User: The target is an integrase from Methylovulum: MSILADEIRRLAHRYVRKGGKAHRRKQVQKLLLFVAWVETQEPVGHPARLGKRHVIGFWRAHDGLSDKTRYGYWLALCVLWGWLDKPGKPPRPFLRG

The starting antibody Fv, numbered sequentially along each chain (H: heavy, L: light), is: VH: EVQLQESGPSLVKPSQTLSLTCSVTGDSEIVPFWNWIRKFPGNKLEYMGYIFVTGFTNYNPSLKSRISITRDTSKNQYYLQLNSVTTEDTATYYCARSGSTGAMDYWGQGTTLTVSS VL: DVLMTQTPLSLPVSLGDQASISCRSSQSLDYEGADIYLEWYLQKPGQSPKLLIYKVSNRASGVPDRFSGSGSGTDFTLKISRVEAEDLGVYYCFQRLMGRYTFGAGTKLELK

Backbone model:
Amino acid sequence: MSILADEIRRLAHRYVRKGGKAHRRKQVQKLLLFVAWVETQEPVGHPARLGKRHVIGFWRAHDGLSDKTRYGYWLALCVLWGWLDKPGKPPRPFLRG
Amino acid sequence: EVQLQESGPSLVKPSQTLSLTCSVTGDSEIVPFWNWIRKFPGNKLEYMGYIFVTGFTNYNPSLKSRISITRDTSKNQYYLQLNSVTTEDTATYYCARSGSTGAMDYWGQGTTLTVSS
Amino acid sequence: DVLMTQTPLSLPVSLGDQASISCRSSQSLDYEGADIYLEWYLQKPGQSPKLLIYKVSNRASGVPDRFSGSGSGTDFTLKISRVEAEDLGVYYCFQRLMGRYTFGAGTKLELK
């Protein structure tokens, strides 16, 4: 049981409640994948400690994913940034066409 | 229920490449990652590395020049390659699944490899 | 690398005894107040290792409550309140700090 995964599900509760929201559920799945990956690298006790270095690390670790796939993760991370009241937007993926 | 089974040769000559397969059956309820571990004669365990569900790999630094972990998601199979083996690579090899806690909650039965001329 | 030192390497017991196994890490496993990823595994003869304890003190599913884990920093302990025959085997501690995953050398729990 991951503290980060539980908090992601808690924050996502209202975001995915309505039917026809397959896009939003897929975004939450990407966030669950992101935090699970972060936890293979270091312990994180609370979602508020997720930051730029974790997102940059994720891009570096996943530089083999397509630009479209990484953009999908970035959009999901933008939702997370909003939930956490972080200023600005998360770091963008490295685009090489 | 999740089950893992290692397979591959039981004997390999020095300088050859060891190739092992971990076959996984049963339901997966959590985003997992897949670990390889070996047990030497004398009961010492060594963590070798993992492959995450995204394809990201992390290797024990002592093995990083010789190890490769790959997967075929359509077959639910995970592969270990270890290059340039020596008699010191003689061990029982295990694959193990890490669930949401990160802990290795399911292990294969293990497969014993001997490296001998 | 984080070195995990287990003591004792061999622990002879009588059934019903309390057993205590120590695991010491070469550096603190604390990181910014987060959970400590310290685990205990048991390997019985002829079997694969099985998870007993994760995050220092949490029992895995199906593990009896006679097993308990504790510790912080560099010092961690597994206790068995009343040893049963099924508890015999080799116990390993394991840590996952900053992507560096290492086992202790093992402690053999055996009958006197």

Reply: Every structure, gain, loss and neutral result here is a computational estimate, not a measurement.

User: What comes of changing L:tyrosine 37 to asparagine and L:lysine 55 to glutamate?

Reply: The pair is predicted to weaken binding greatly. In the starting design, L:Tyr37 rests against target Pro43, and L:Lys55 hydrogen-bonds to the backbone of target Met1. The mutant cannot be placed reliably, so the smaller side chain, the reversed charge or both could be responsible.

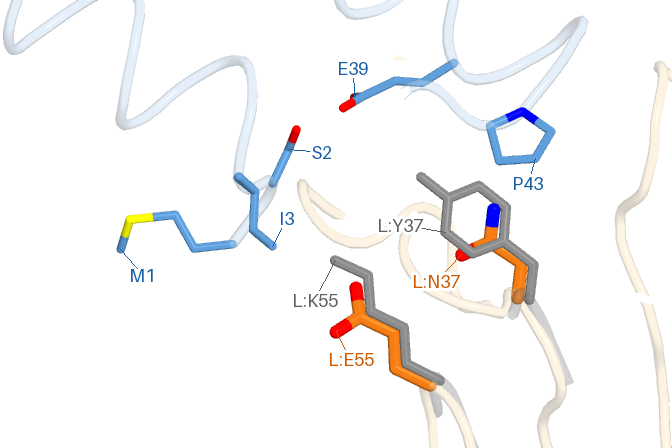
L:tyrosine 37 to asparagine and L:lysine 55 to glutamate, old side chains gray and new orange, with target Met1, Glu39 and Pro43 in blue. Here and below, any dashes link polar atoms that lie close in one sampled model; the discussion ignores those that don't recur across predictions.

User: How about H:serine 98 to alanine with L:glycine 99 to asparagine?

Reply: This mutant scores above the starting design and becomes the incumbent. L:Gly99 makes a backbone-to-backbone hydrogen bond with target Gln41; L:Asn99 makes one with target Thr40 instead and nestles against that residue. Neither H:Ser98 nor H:Ala98 consistently touches the target. Among other shifts, L:Asp35 gains a hydrogen bond to the backbone of target Ile3, while H:Tyr50 loses one to target Gln41. Neither change can be credited alone.

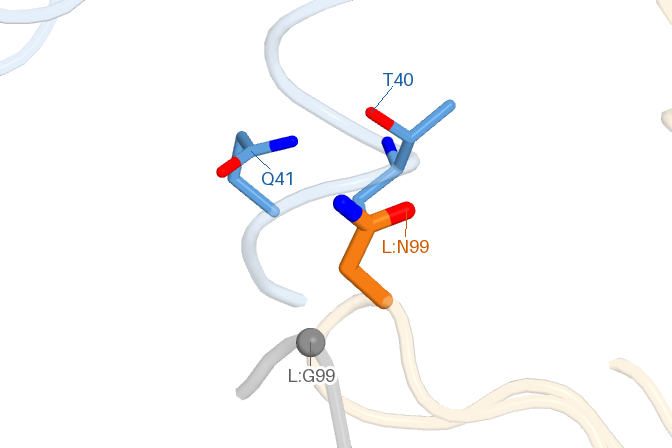
L:glycine 99 to asparagine, with target Thr40 and Gln41.

User: And L:leucine 97 to tryptophan?

Reply: It is predicted to be tolerated, without gain, so the incumbent stays. Both side chains lie against target Pro43 from CDR-L3, suggesting that leucine already covers the useful surface.

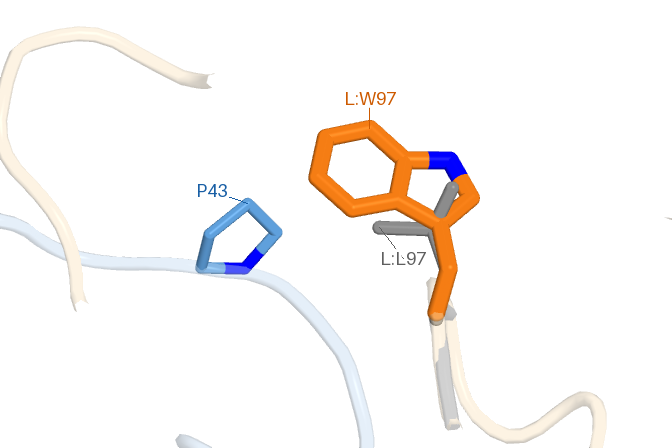
L:leucine 97 to tryptophan, with target Pro43.

User: What about its neighbour, L:methionine 98 to tyrosine?

Reply: The mutant scores about level with the incumbent, and methionine remains. Either residue meets target Glu42 and Pro43, so the aromatic ring finds no new partner on this loop.

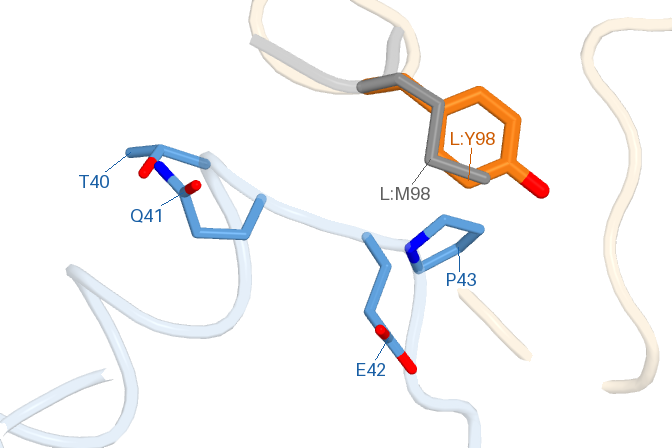
L:methionine 98 to tyrosine, with target Thr40 through Pro43.

User: What does changing H:tyrosine 50 to valine do?

Reply: It is predicted to be severely damaging. H:Tyr50, in CDR-H2, touches target Thr40 and hydrogen-bonds to it, whereas valine keeps no consistent contact. Valine is shorter and lacks a hydroxyl, and losing the ring may also leave neighbouring binder residues less supported.

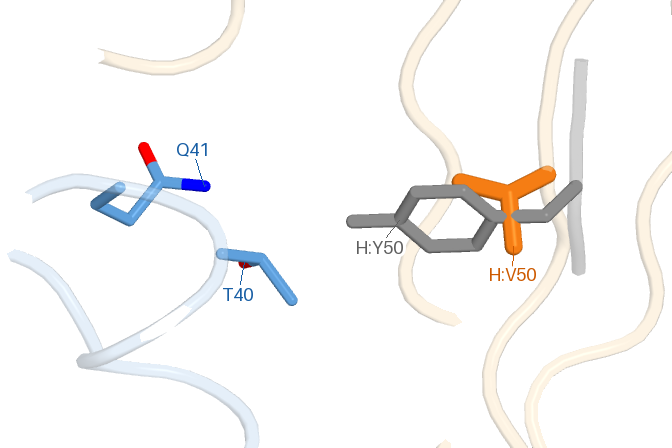
H:tyrosine 50 to valine, with target Thr40 and Gln41.

User: And H:threonine 54 to valine?

Reply: This scores far below the incumbent. H:Thr54, in CDR-H2, sits against target His62 and hydrogen-bonds to it. Valine is similar in shape but has a methyl in place of the hydroxyl, which suggests the polar group matters. The mutant has no dependable bound model to confirm that.

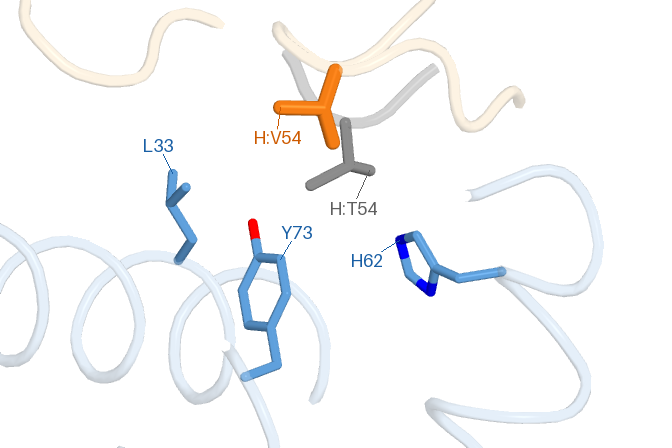
H:threonine 54 to valine, overlaid on the incumbent's pose, with target Leu33, His62 and Tyr73.

User: What about H:tyrosine 50 to lysine together with L:asparagine 99 to threonine?

Reply: Together they are predicted to weaken binding sharply. Both original residues touch and hydrogen-bond to target Thr40, and where their replacements sit is uncertain. Losing tyrosine may be enough, given the valine result there, but the two effects cannot be separated.

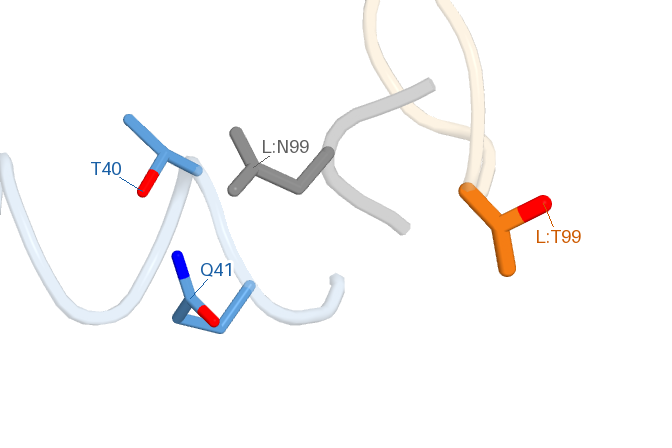
L:asparagine 99 to threonine, overlaid on the incumbent's pose, with target Thr40 and Gln41.

User: How does L:methionine 98 to arginine fare?

Reply: It is predicted to strengthen binding and is carried forward. Arginine keeps the contact with target Pro43 but drops the one with target Glu42, and H:Tyr50 stops pressing against target Thr40. These losses do not explain the gain. A positive charge may suit this acidic stretch of the target, though no new salt bridge appears.

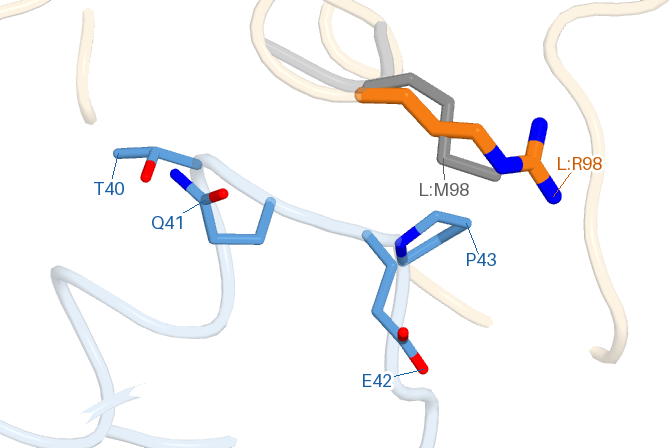
L:methionine 98 to arginine, with target Thr40 through Pro43.

User: And H:glutamate 29 to aspartate?

Reply: That mutant scores below the incumbent. Neither residue steadily contacts the target, but H:Val31 loses touch with target Leu33 while L:Asp35 picks up target Ser2. The shorter side chain may act indirectly by altering the shape of CDR-H1.

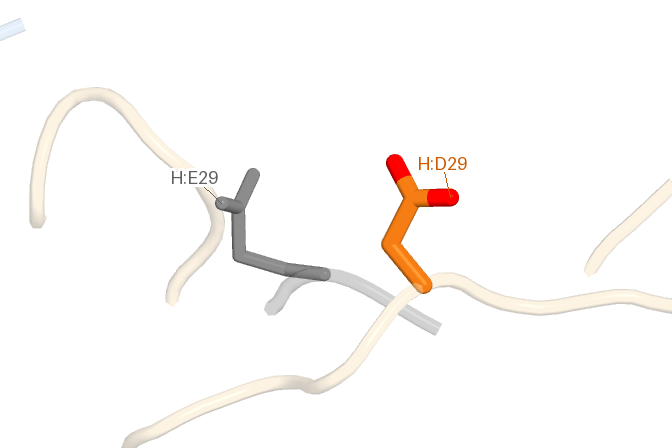
H:glutamate 29 to aspartate, with no target residue near enough to draw.

User: What happens with L:lysine 55 to isoleucine?

Reply: Predicted binding is essentially unchanged, and lysine stays. This CDR-L2 position loses its hydrogen bond to the backbone of target Met1 and only grazes target Met1 and Ser2. New contacts elsewhere, including H:Thr54 with target Leu65, may compensate. The bond seems dispensable, so its loss alone is unlikely to explain the first mutant.

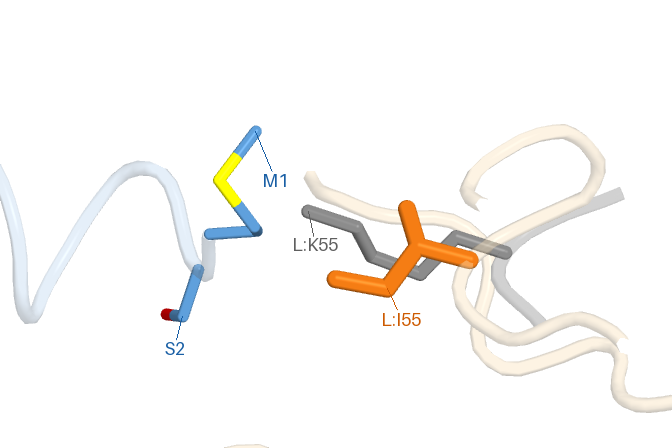
L:lysine 55 to isoleucine, with target Met1 and Ser2.

User: How about L:asparagine 99 to aspartate?

Reply: The change is predicted to be damaging. Aspartate keeps both interactions with target Thr40 and even adds a hydrogen bond to target Gln41, so the contacts do not account for it. A negative charge may be unwelcome in the region of target Glu39 and Glu42, or costly to shield from water.

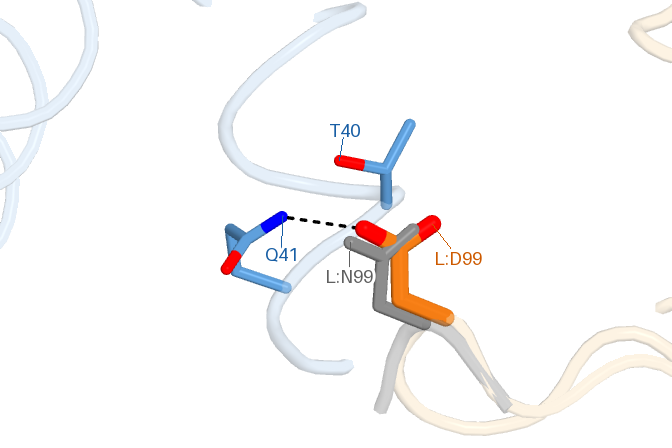
L:asparagine 99 to aspartate, with target Thr40 and Gln41.

User: And L:alanine 34 to methionine?

Reply: Methionine scores far below the incumbent's alanine. Both meet target Pro43 and Val44 from CDR-L1, and methionine also reaches target Arg49. However, L:Asp35 and L:Lys55 lose their hydrogen bonds to the backbone of target Ile3 and Met1, respectively. The extra bulk plausibly pushes the light chain away from the target's N-terminus.

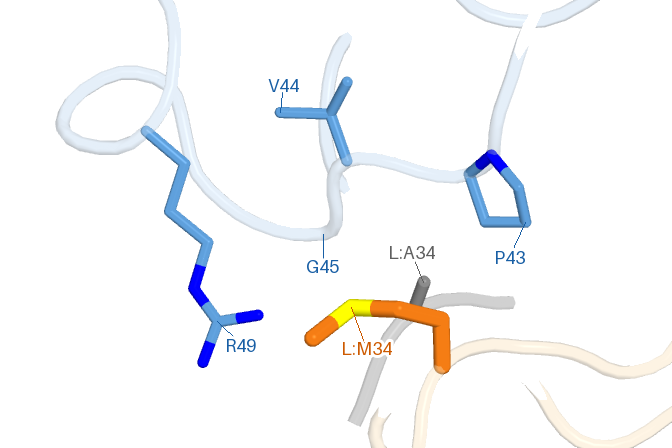
L:alanine 34 to methionine, with target Pro43, Val44, Gly45 and Arg49.

User: What does H:proline 32 to threonine do?

Reply: It is predicted to be advantageous, making this mutant the incumbent. Neither residue has a lasting target contact. H:Ile30 now meets target Leu33, while H:Phe33 leaves target Ala36 and H:Tyr50 loses its hydrogen bond to target Thr40. Removing proline's backbone constraint may let CDR-H1 settle better against the helix. It also appears that the value of H:Tyr50 goes beyond that bond.

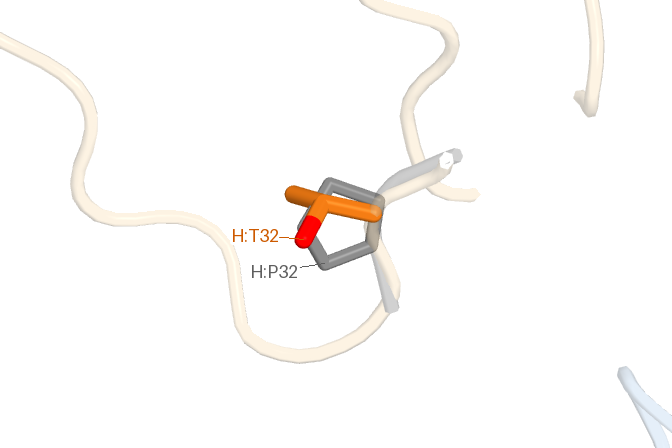
H:proline 32 to threonine, with no target residue near enough to draw.

User: And H:serine 100 to isoleucine?

Reply: The two score about the same, so serine is retained. From CDR-H3, serine just brushes target Met1, whereas isoleucine rests on target Met1 and Ala5. Meanwhile H:Thr54 loses contact with target Leu33, which may offset the added nonpolar contact.

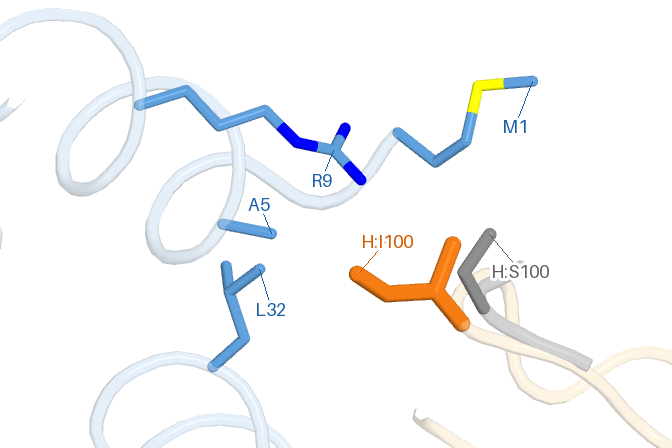
H:serine 100 to isoleucine, with target Met1, Ala5, Arg9 and Leu32.

User: What about L:aspartate 35 to leucine?

Reply: Leucine is predicted to weaken binding. L:Asp35, in CDR-L1, touches target Ser2 and Ile3 and hydrogen-bonds to the latter's backbone. Leucine holds none of these contacts, and L:Ala34 slips off target Val44. Aspartate's interactions apparently outweigh any repulsion from nearby target Glu39.

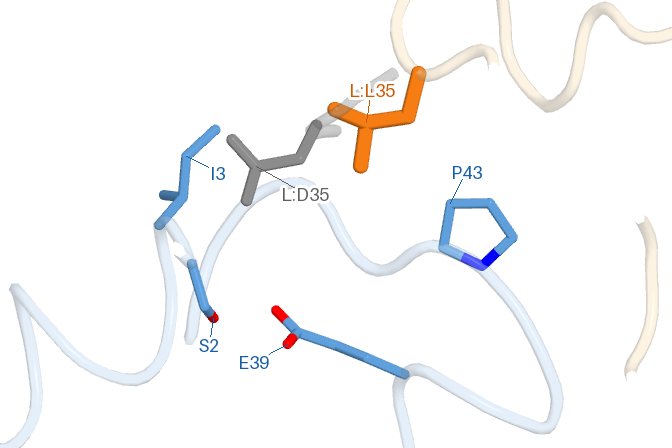
L:aspartate 35 to leucine, with target Ser2, Ile3, Glu39 and Pro43.

User: Which design is best overall?

Reply: The incumbent, which scores far above the start and has a confidently modelled interface. It carries H:proline 32 to threonine, H:serine 98 to alanine, L:methionine 98 to arginine and L:glycine 99 to asparagine.

Its sequence is: VH: EVQLQESGPSLVKPSQTLSLTCSVTGDSEIVTFWNWIRKFPGNKLEYMGYIFVTGFTNYNPSLKSRISITRDTSKNQYYLQLNSVTTEDTATYYCARAGSTGAMDYWGQGTTLTVSS VL: DVLMTQTPLSLPVSLGDQASISCRSSQSLDYEGADIYLEWYLQKPGQSPKLLIYKVSNRASGVPDRFSGSGSGTDFTLKISRVEAEDLGVYYCFQRLRNRYTFGAGTKLELK

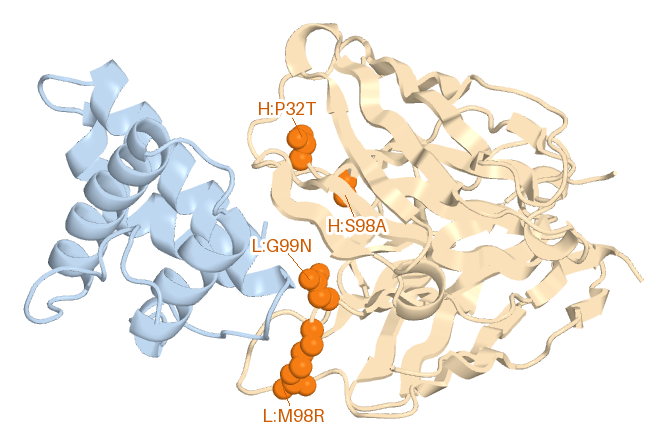
The final complex, with the target pale blue, the binder pale orange and side chains that differ from the start as orange spheres.

User: What does this target want from a binder?

Reply: The predictions favor a design that covers the target helix from Gln29 to Thr40 with nonpolar side chains: H:Ile30, H:Val31, H:Phe33, H:Phe52 and H:Phe56. L:Tyr31 meets target Pro43, and L:Glu32 forms a salt bridge with target Arg49. These positions are never varied, so their roles rest on the model alone.

Among the varied positions, the predictions favor the hydroxyl of H:Thr54 at target His62, small L:Ala34 at target Pro43 and Val44, and polar L:Asp35 at target Ile3. They also favor positive L:Arg98, neutral L:Asn99 over aspartate, aromatic H:Tyr50, and H:Thr32 over proline.

They disfavor adding bulk at L:Ala34, putting nonpolar residues in place of H:Thr54 or L:Asp35, and shortening H:Glu29. Enlarging L:Leu97 or H:Ser100 brings no predicted benefit, so an added contact needs weighing against its effects on the rest of the interface.